# Reading a nanobody interface on an archaeal HrcA domain

An asparagine in a loop stands out at this site, its amide able to both give and accept hydrogen bonds. It belongs to the target, an archaeal protein containing a winged helix-turn-helix DNA-binding domain of the HrcA repressor type. The binder is a nanobody. However plausible they look, all structures and binding effects here are computed, not measured.

Target sequence: METRLKKLDEIGLETSAFKVLCLLSFNNRPLKPLEIAEWISEKPSTVRARLSELKEYDLVLSTPEGYLSRLNQYDMLMKLYRELKKELCS

Starting nanobody: QVQLQESGGGLVQAGGSLRLSCAASGRIEGDNILGWYRQAPGKERELVATINYYGGTYYADSVRGRFTIARDNAKNTVYLQMNSLNPEDTAVYYCNAIVFYDSGTEATSYWGQGTQVTVSS

The predicted pose of the binder on its target:
Amino acid sequence: METRLKKLDEIGLETSAFKVLCLLSFNNRPLKPLEIAEWISEKPSTVRARLSELKEYDLVLSTPEGYLSRLNQYDMLMKLYRELKKELCS
Amino acid sequence: QVQLQESGGGLVQAGGSLRLSCAASGRIEGDNILGWYRQAPGKERELVATINYYGGTYYADSVRGRFTIARDNAKNTVYLQMNSLNPEDTAVYYCNAIVFYDSGTEATSYWGQGTQVTVSS
Repeated sequence: METRLKKLDEIGLETSAFKVLCLLSFNNRPLKPLEIAEWISEKPSTVRARLSELKEYDLVLSTPEGYLSRLNQYDMLMKLYRELKKELCS
Repeated sequence: QVQLQESGGGLVQAGGSLRLSCAASGRIEGDNILGWYRQAPGKERELVATINYYGGTYYADSVRGRFTIARDNAKNTVYLQMNSLNPEDTAVYYCNAIVFYDSGTEATSYWGQGTQVTVSS
């Protein structure tokens, strides 16, 4: 988990990678690349590239039914908290 | 290996209720998501509901408010309470378990054999 959290912290909040990860982490079901692409208004090829990157970072995993996040909602909220803390307290 | 066995299907009148059960063989080690899919004749299999280890749920729009998914982690059993059934709910219902471990980049998906639910008018 600690290695995943370091990789998570390297992902900018305004990137398509973070949007993909957020969508997967807040939905309690597998999502297919086409579903993700439609939801975030991106090309399927872009989403597949982001999923490959996130999978390499051990932040998502694939199943026959689609992709799942390895992070729960708490992990994602703590990422947002850490970003806010940087802005306000350092 | 995980084996899933559904029960509780059958014939019911519109407006009625059924409760489906799905028992997994042995104890599932690792994180998992349990769920129900359904497939009506001539249609693609669709996701109905899921429940993760911590109790977070998903429901398809067509069943939200009428169906309730629940799990018993000690028994590795998932239930689907189906209320206010209508003929459009007629389908074979399949239990699904997606199991993943801290190591590895792939999850394993297990399926039951299915149980028929038929809703008559």

Numbering runs sequentially along each chain, with no antibody scheme. Mutations are always in the binder, and target residues are marked as such. At the start, CDR2 meets the target's Asn28 loop, while CDR3 runs along its Leu61–Thr63 strand and reaches its Arg70. Each step is made on, and compared with, the running best, initially the starting nanobody.

## Step 1

Is there any binding penalty from Thr57→Asn/Ile98→Asn/Phe100→Val/Glu106→Met?

Prediction: Yes, a large one. No reliable pose emerges. In CDR3, Ile98 had packed against target Pro30 and Thr63, Phe100 against target Leu61 and Leu68, and Glu106 had paired with target Lys55. Losing both greasy bulk and a charge may be too much.

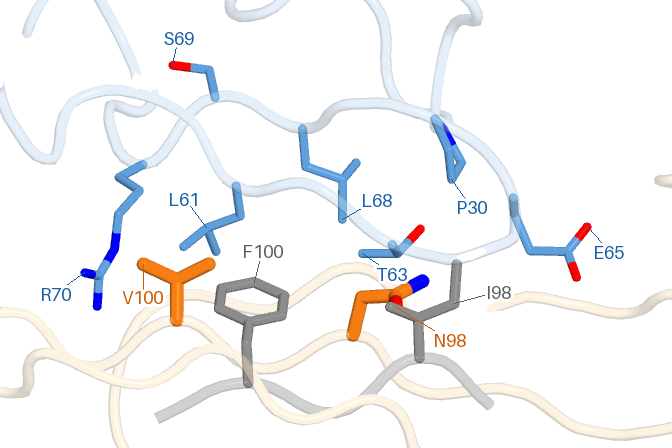
Ile98→Asn and Phe100→Val near target Pro30, Leu61, Thr63 and Leu68, with old side chains gray, new ones orange and target residues blue. The close-ups each come from a single predicted structure, whose polar contacts are dashed; a bond that most other predictions lack is treated as absent in the text.

## Step 2

Does Ile98→Val/Gly104→Phe/Ala107→Arg help or hurt?

Prediction: It hurts badly. The complex cannot be placed with confidence. The backbones of Gly104 and Ala107 had bonded to target Arg70 and Ser62, respectively, and such large replacements may crowd that close approach.

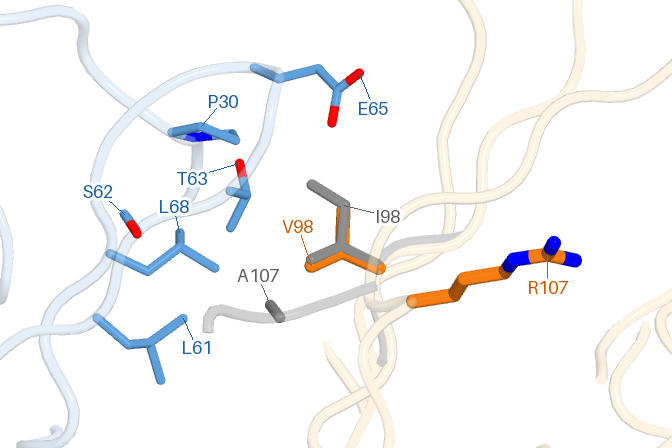
Ala107→Arg and Ile98→Val, overlaid on the earlier pose, near target Pro30, Ser62 and Thr63.

## Step 3

Is binding to the target diminished in the Asp102→Glu variant?

Prediction: No, it is about the same. The longer acid keeps this CDR3 position's salt bridge to target Arg4 and adds a backbone hydrogen bond there, to no evident advantage. Asp102 stays.

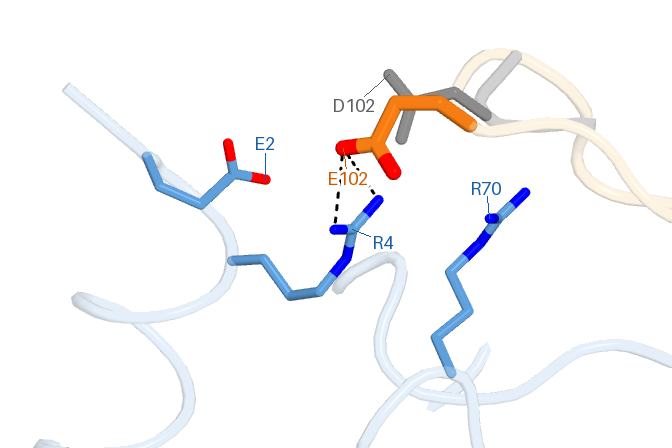
Asp102→Glu beside target Glu2, Arg4 and Arg70.

## Step 4

Does Thr50→Trp/Tyr58→Asp/Ile98→Ser/Asp102→Glu make this binder a better binder?

Prediction: No, a far worse one. No dependable pose remains. In CDR2, Thr50 had bonded to the backbone of target Asn28, and Tyr58 had lain against target Asn28 and Arg29. Glu102 was harmless alone, so suspicion falls on the other mutations.

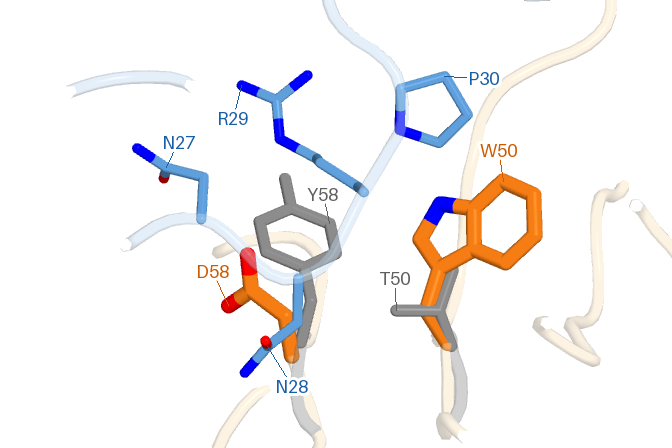
Tyr58→Asp and Thr50→Trp, overlaid on the earlier pose, beside target Asn27 to Pro30.

## Step 5

Does the Ile33→Leu variant enhance binding to the target?

Prediction: Yes, it enhances binding. In CDR1, Ile33 reached only target Leu68, whereas leucine also meets target Asn28 and Pro30. Branching farther from the backbone seems to suit this surface, even though Asp102 loses its salt bridge and Ile98 and Ala107 leave target Thr63. The Leu33 variant becomes the running best.

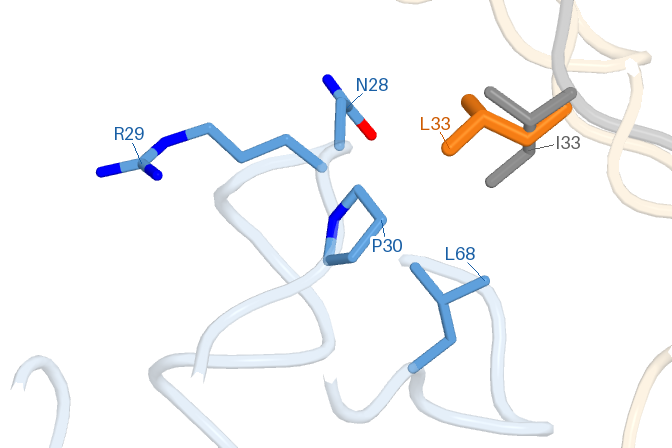
Ile33→Leu among target Asn28, Arg29, Pro30 and Leu68.

## Step 6

Is Phe100→Leu favourable or unfavourable for binding?

Prediction: Neither; it looks neutral. Leucine holds target Leu61 but not target Leu68. Elsewhere, Ile98 regains target Thr63 and framework Trp111 loses its hydrogen bond to target Glu65. The ring appears dispensable here, though Phe100 is retained.

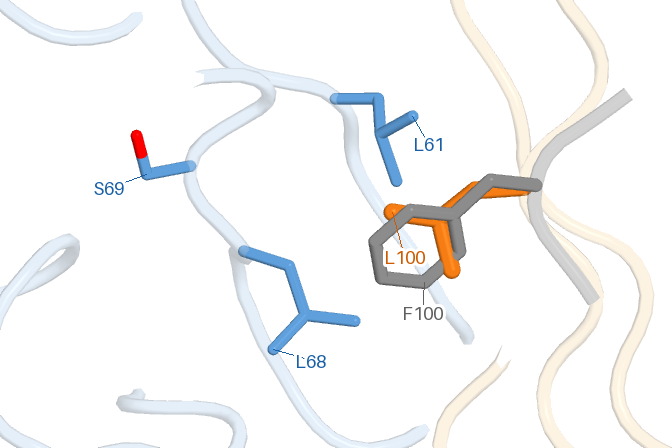
Phe100→Leu next to target Leu61, Leu68 and Ser69.

## Step 7

Does Tyr58→Leu/Asn96→Phe/Gly104→His carry a binding penalty?

Prediction: Yes, a heavy one. The model finds no convincing pose. The flat face that Tyr58 laid on the target's Asn28 loop is gone, while rings replace Gly104, by target Arg70, and Asn96, which only grazed target Glu65. Any of these could be responsible.

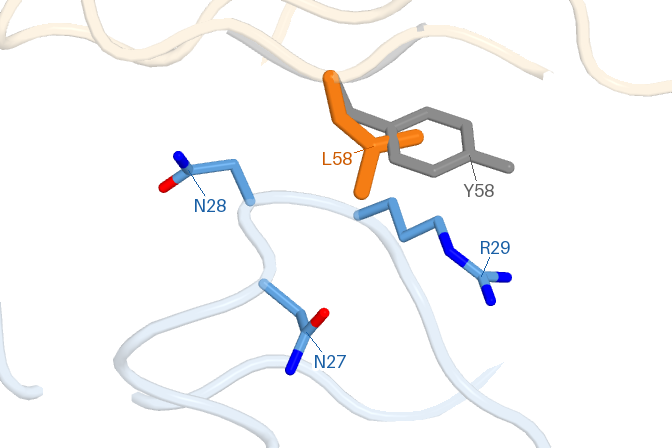
Tyr58→Leu, overlaid on the earlier pose, beside target Asn27, Asn28 and Arg29.

## Step 8

Does Tyr58→Gln/Glu106→Thr/Ser109→Lys help or hurt?

Prediction: It hurts greatly. Docking becomes uncertain. Along with the Tyr58 ring, the binder gives up the Glu106 charge facing target Lys55 and the Ser109 hydroxyl, in a residue bonded to target Glu65. Offering that glutamate a lysine does not rescue the combination.

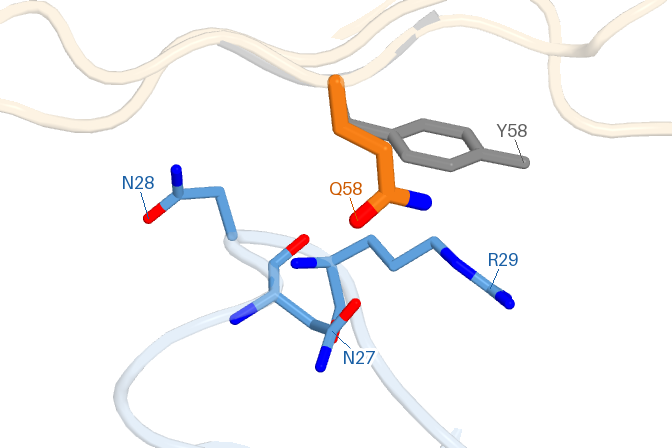
Tyr58→Gln, overlaid on the earlier pose, next to target Asn27, Asn28 and Arg29.

## Step 9

Is binding diminished in the Leu33→Pro/Ile98→Phe/Ser109→Arg variant?

Prediction: Yes, sharply. No trustworthy pose is found. Leu33 and Ile98 had both rested on target Leu68, and proline may distort CDR1. Its presence prevents a separate verdict on the ring at 98.

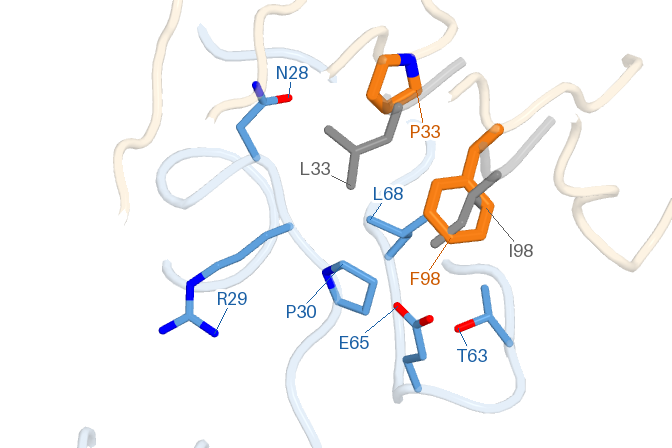
Ile98→Phe and Leu33→Pro near target Asn28, Pro30, Thr63 and Leu68.

## Step 10

Does Leu33→Ile/Tyr54→Gln/Ile98→Gln/Tyr101→Trp make a better binder?

Prediction: No, a much worse one. Ile33 retreats to target Leu68 alone, undoing step 5, and Gln54 only brushes target Asn72, where tyrosine had packed. Gln98 trades target Leu68 for a hydrogen bond and packing with target Thr63, while Trp101 keeps the backbone bond to target Arg70. Thinner nonpolar packing is a plausible cause.

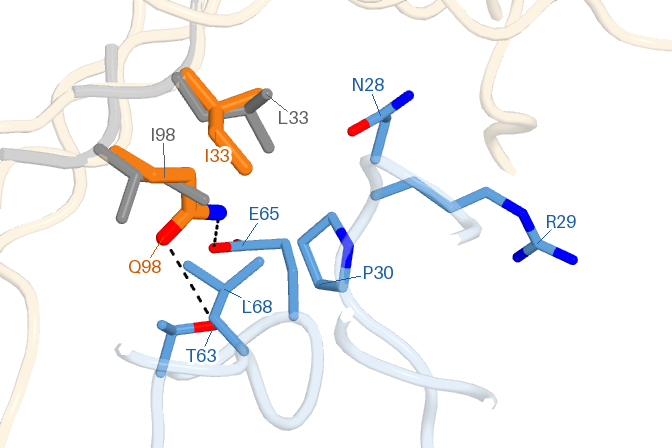
Ile98→Gln and Leu33→Ile near target Asn28, Pro30, Thr63 and Leu68.

## Step 11

Does the Asn52→Ser/Tyr58→Trp/Ile98→Tyr variant enhance binding?

Prediction: Yes, binding is enhanced. Where Ile98 touched only target Leu68, tyrosine spans target Pro30, Thr63 and Leu68 and hydrogen bonds to target Glu65. Trp58 keeps a ring against target Asn28 and Arg29, while Ser52 gives up the hydrogen bond to that asparagine. Elsewhere, framework Tyr37 meets target Glu65, and Glu106 loses its salt bridge.

A ring with a polar tip suits this mixed patch, although Tyr98's share of the gain is not isolated. All three mutations enter the running best.

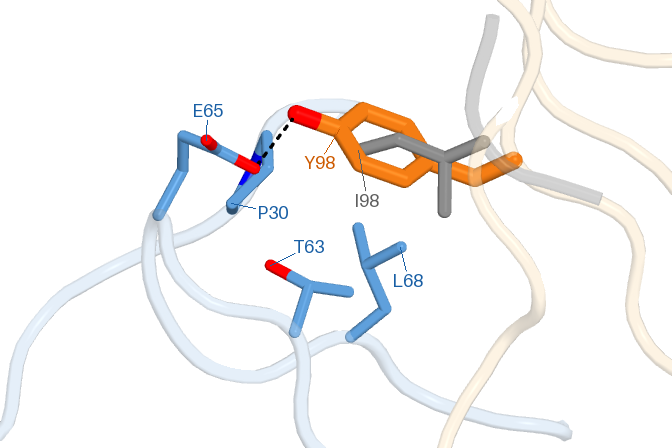
Ile98→Tyr among target Pro30, Thr63, Glu65 and Leu68.

## Step 12

Is Trp58→Phe/Tyr98→Ile/Phe100→Val/Asp102→Glu favourable or unfavourable for binding?

Prediction: Unfavourable. Phe58 preserves the loop contacts, but Ile98 keeps only target Leu68, Val100 only target Leu61, and Glu102 finds no lasting partner. Thr105 also loses its backbone bond to target Ser62. Reduced coverage of the target's strands probably contributes.

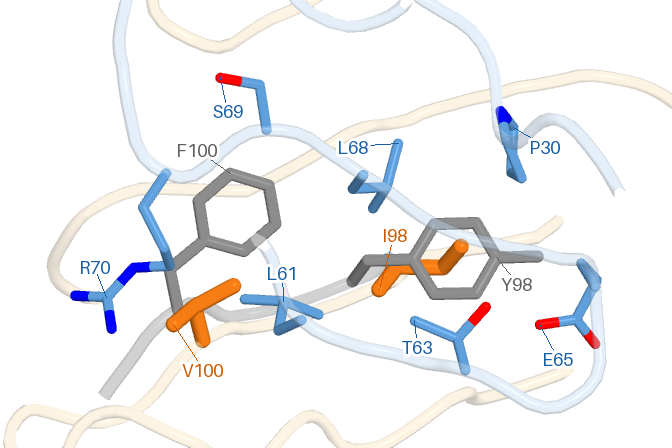
Tyr98→Ile and Phe100→Val near target Pro30, Leu61, Thr63, Glu65 and Leu68.

## Step 13

Is there a binding penalty from Tyr98→Arg/Phe100→Leu/Glu106→His?

Prediction: Yes, a severe one. No pose is well supported. Leu100 was tolerated earlier and Glu106 was only skimming the target. That points tentatively to Arg98, which may put a charge on the nonpolar surface of target Pro30 and Leu68.

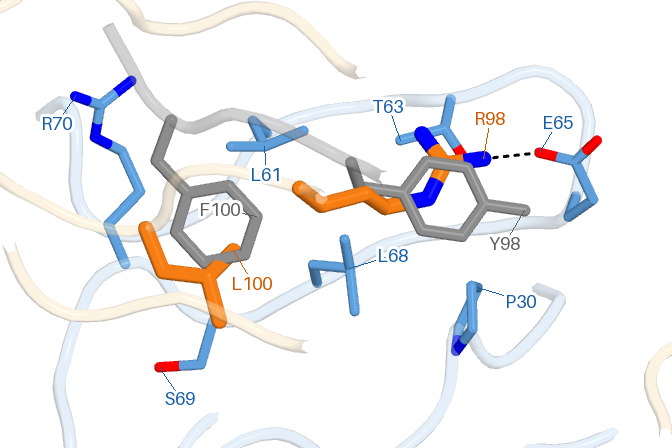
Tyr98→Arg and Phe100→Leu near target Pro30, Leu61, Glu65 and Leu68.

## Step 14

Does Tyr53→Asn/Asp102→Glu/Ser103→Arg/Gly104→Asn help or hurt?

Prediction: It helps. Asp102 had only grazed target Arg4, whereas Glu102 forms a salt bridge with it, despite lying near the like-charged target Asp58. Asn104 keeps the backbone bond to target Arg70, and neither Asn53 nor Arg103 makes steady contact. The bridge is a tempting explanation, but Glu102 alone was neutral in step 3. All four mutations pass into the running best.

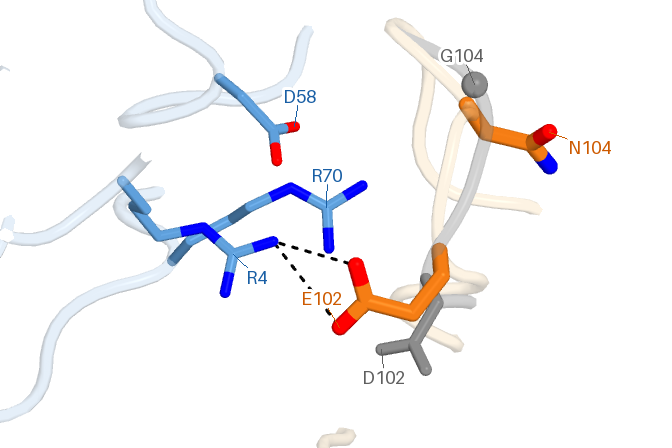
Asp102→Glu and Gly104→Asn beside target Arg4, Asp58 and Arg70.

## Step 15

Is binding diminished in the Asp31→Ser/Gly56→Met/Thr57→Ser/Ser109→Met variant?

Prediction: Yes, greatly. Positions 31 and 57 contribute little before or after. Met56 gains contacts with target Asn28 and Gln73, and Met109 packs against target Pro64. However, Tyr37 loses its packing on target Glu65, and Tyr98 its hydrogen bond to it. These shifts do not readily explain so large a drop.

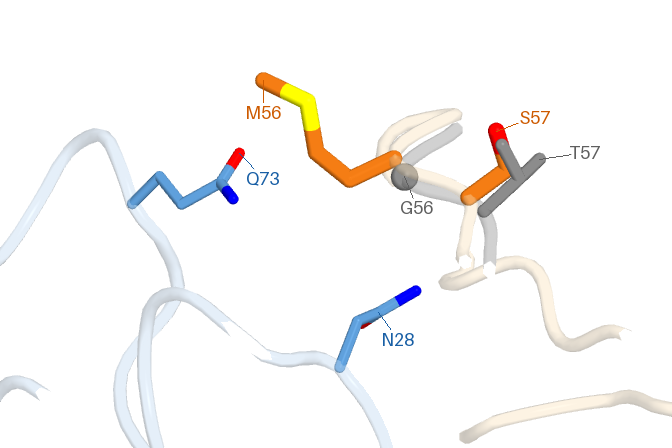
Gly56→Met and Thr57→Ser beside target Asn28 and Gln73.

## Step 16

Does Thr50→Gln make this binder a better binder?

Prediction: No, a far worse one. This mutation alone leaves no credible pose. Thr50 had hydrogen bonded to the backbone of target Asn28. Glutamine is polar too, but probably too long for the space, which would also fit the result with tryptophan in step 4.

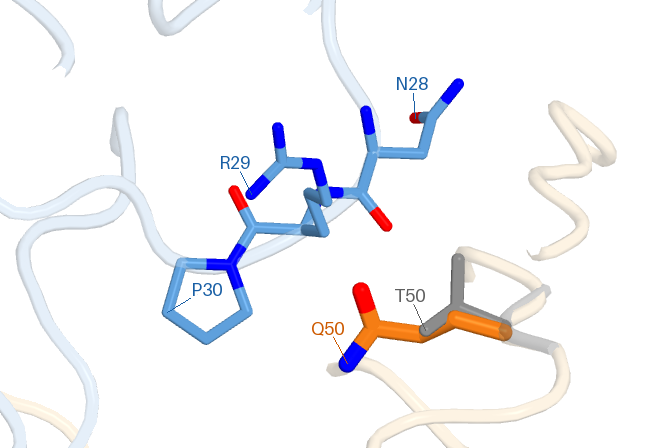
Thr50→Gln, overlaid on the earlier pose, beside target Asn28, Arg29 and Pro30.

## Step 17

Does the Tyr54→His/Tyr98→Glu/Phe100→Val/Glu102→Asp variant enhance binding?

Prediction: No, it reduces binding markedly. The pose is left unresolved. Glu98 replaces the ring that bonded to target Glu65 with a charge that may repel it. The side chains facing target Asn72, Leu61 and Arg4 all shrink as well.

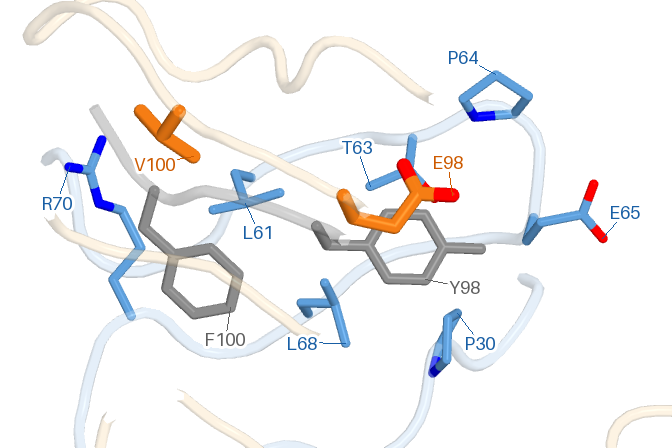
Tyr98→Glu and Phe100→Val near target Pro30, Leu61, Glu65 and Leu68.

## Step 18

Is Leu33→Phe/Tyr54→Asp/Tyr98→His/Glu102→Asp favourable or unfavourable for binding?

Prediction: Unfavourable. Phe33 spreads from target Asn28 onto target Arg29, Pro30 and Leu68, but His98 only packs against target Thr63 and Glu65. Asp54 hardly reaches target Asn72, Asp102 drops the salt bridge, and Tyr101 and Asn104 lose their backbone bonds to target Arg70. These losses seem to outweigh both the added packing and a new bridge from Asp31 to that arginine.

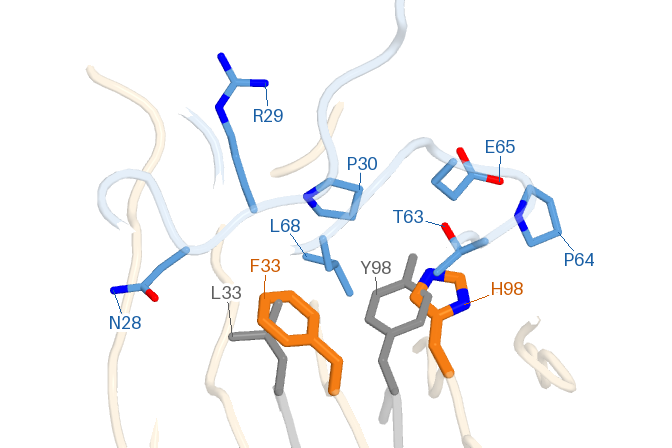
Leu33→Phe and Tyr98→His near target Asn28, Pro30, Thr63, Glu65 and Leu68.

## What this target wants

The overall best is the step 14 design, which also carries the mutations of steps 5 and 11. It is predicted to bind far better than the start, with a confidently modelled interface.

Final nanobody: QVQLQESGGGLVQAGGSLRLSCAASGRIEGDNLLGWYRQAPGKERELVATISNYGGTWYADSVRGRFTIARDNAKNTVYLQMNSLNPEDTAVYYCNAYVFYERNTEATSYWGQGTQVTVSS

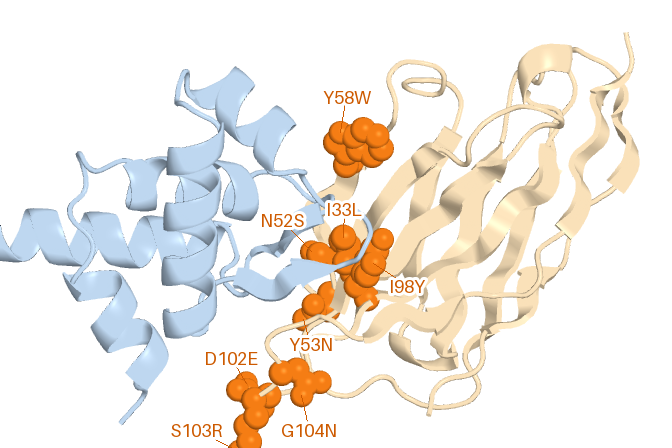
The whole final complex, with the target pale blue, the binder pale orange and side chains that differ from the start as orange spheres.

At the target's Asn28 loop, the predictions favor leucine over isoleucine at binder position 33 and a short, hydrogen-bonding threonine at 50. These are the preferences shown by single mutations. They also favor an aromatic ring at 58, and tyrosine at 54 against target Asn72, though only on evidence from combined mutations.

Across the target's strands, they favor tyrosine at 98, covering target Pro30, Thr63 and Leu68 while bonding to target Glu65, which framework Tyr37 and Arg45 also engage. Position 100 suits a sizeable hydrophobe, phenylalanine or leucine, against target Leu61. Backbone bonds secure the rest of CDR3, from 105 and 107 to target Ser62 and from 100, 101 and 104 to target Arg70. Glutamate at 102 can reach target Arg4, but its benefit is not established alone.

The predictions argue against a longer side chain at 50. More tentatively, they disfavor small or charged residues at 98, valine at 100, non-aromatic residues at 58, proline at 33 and rings at 104.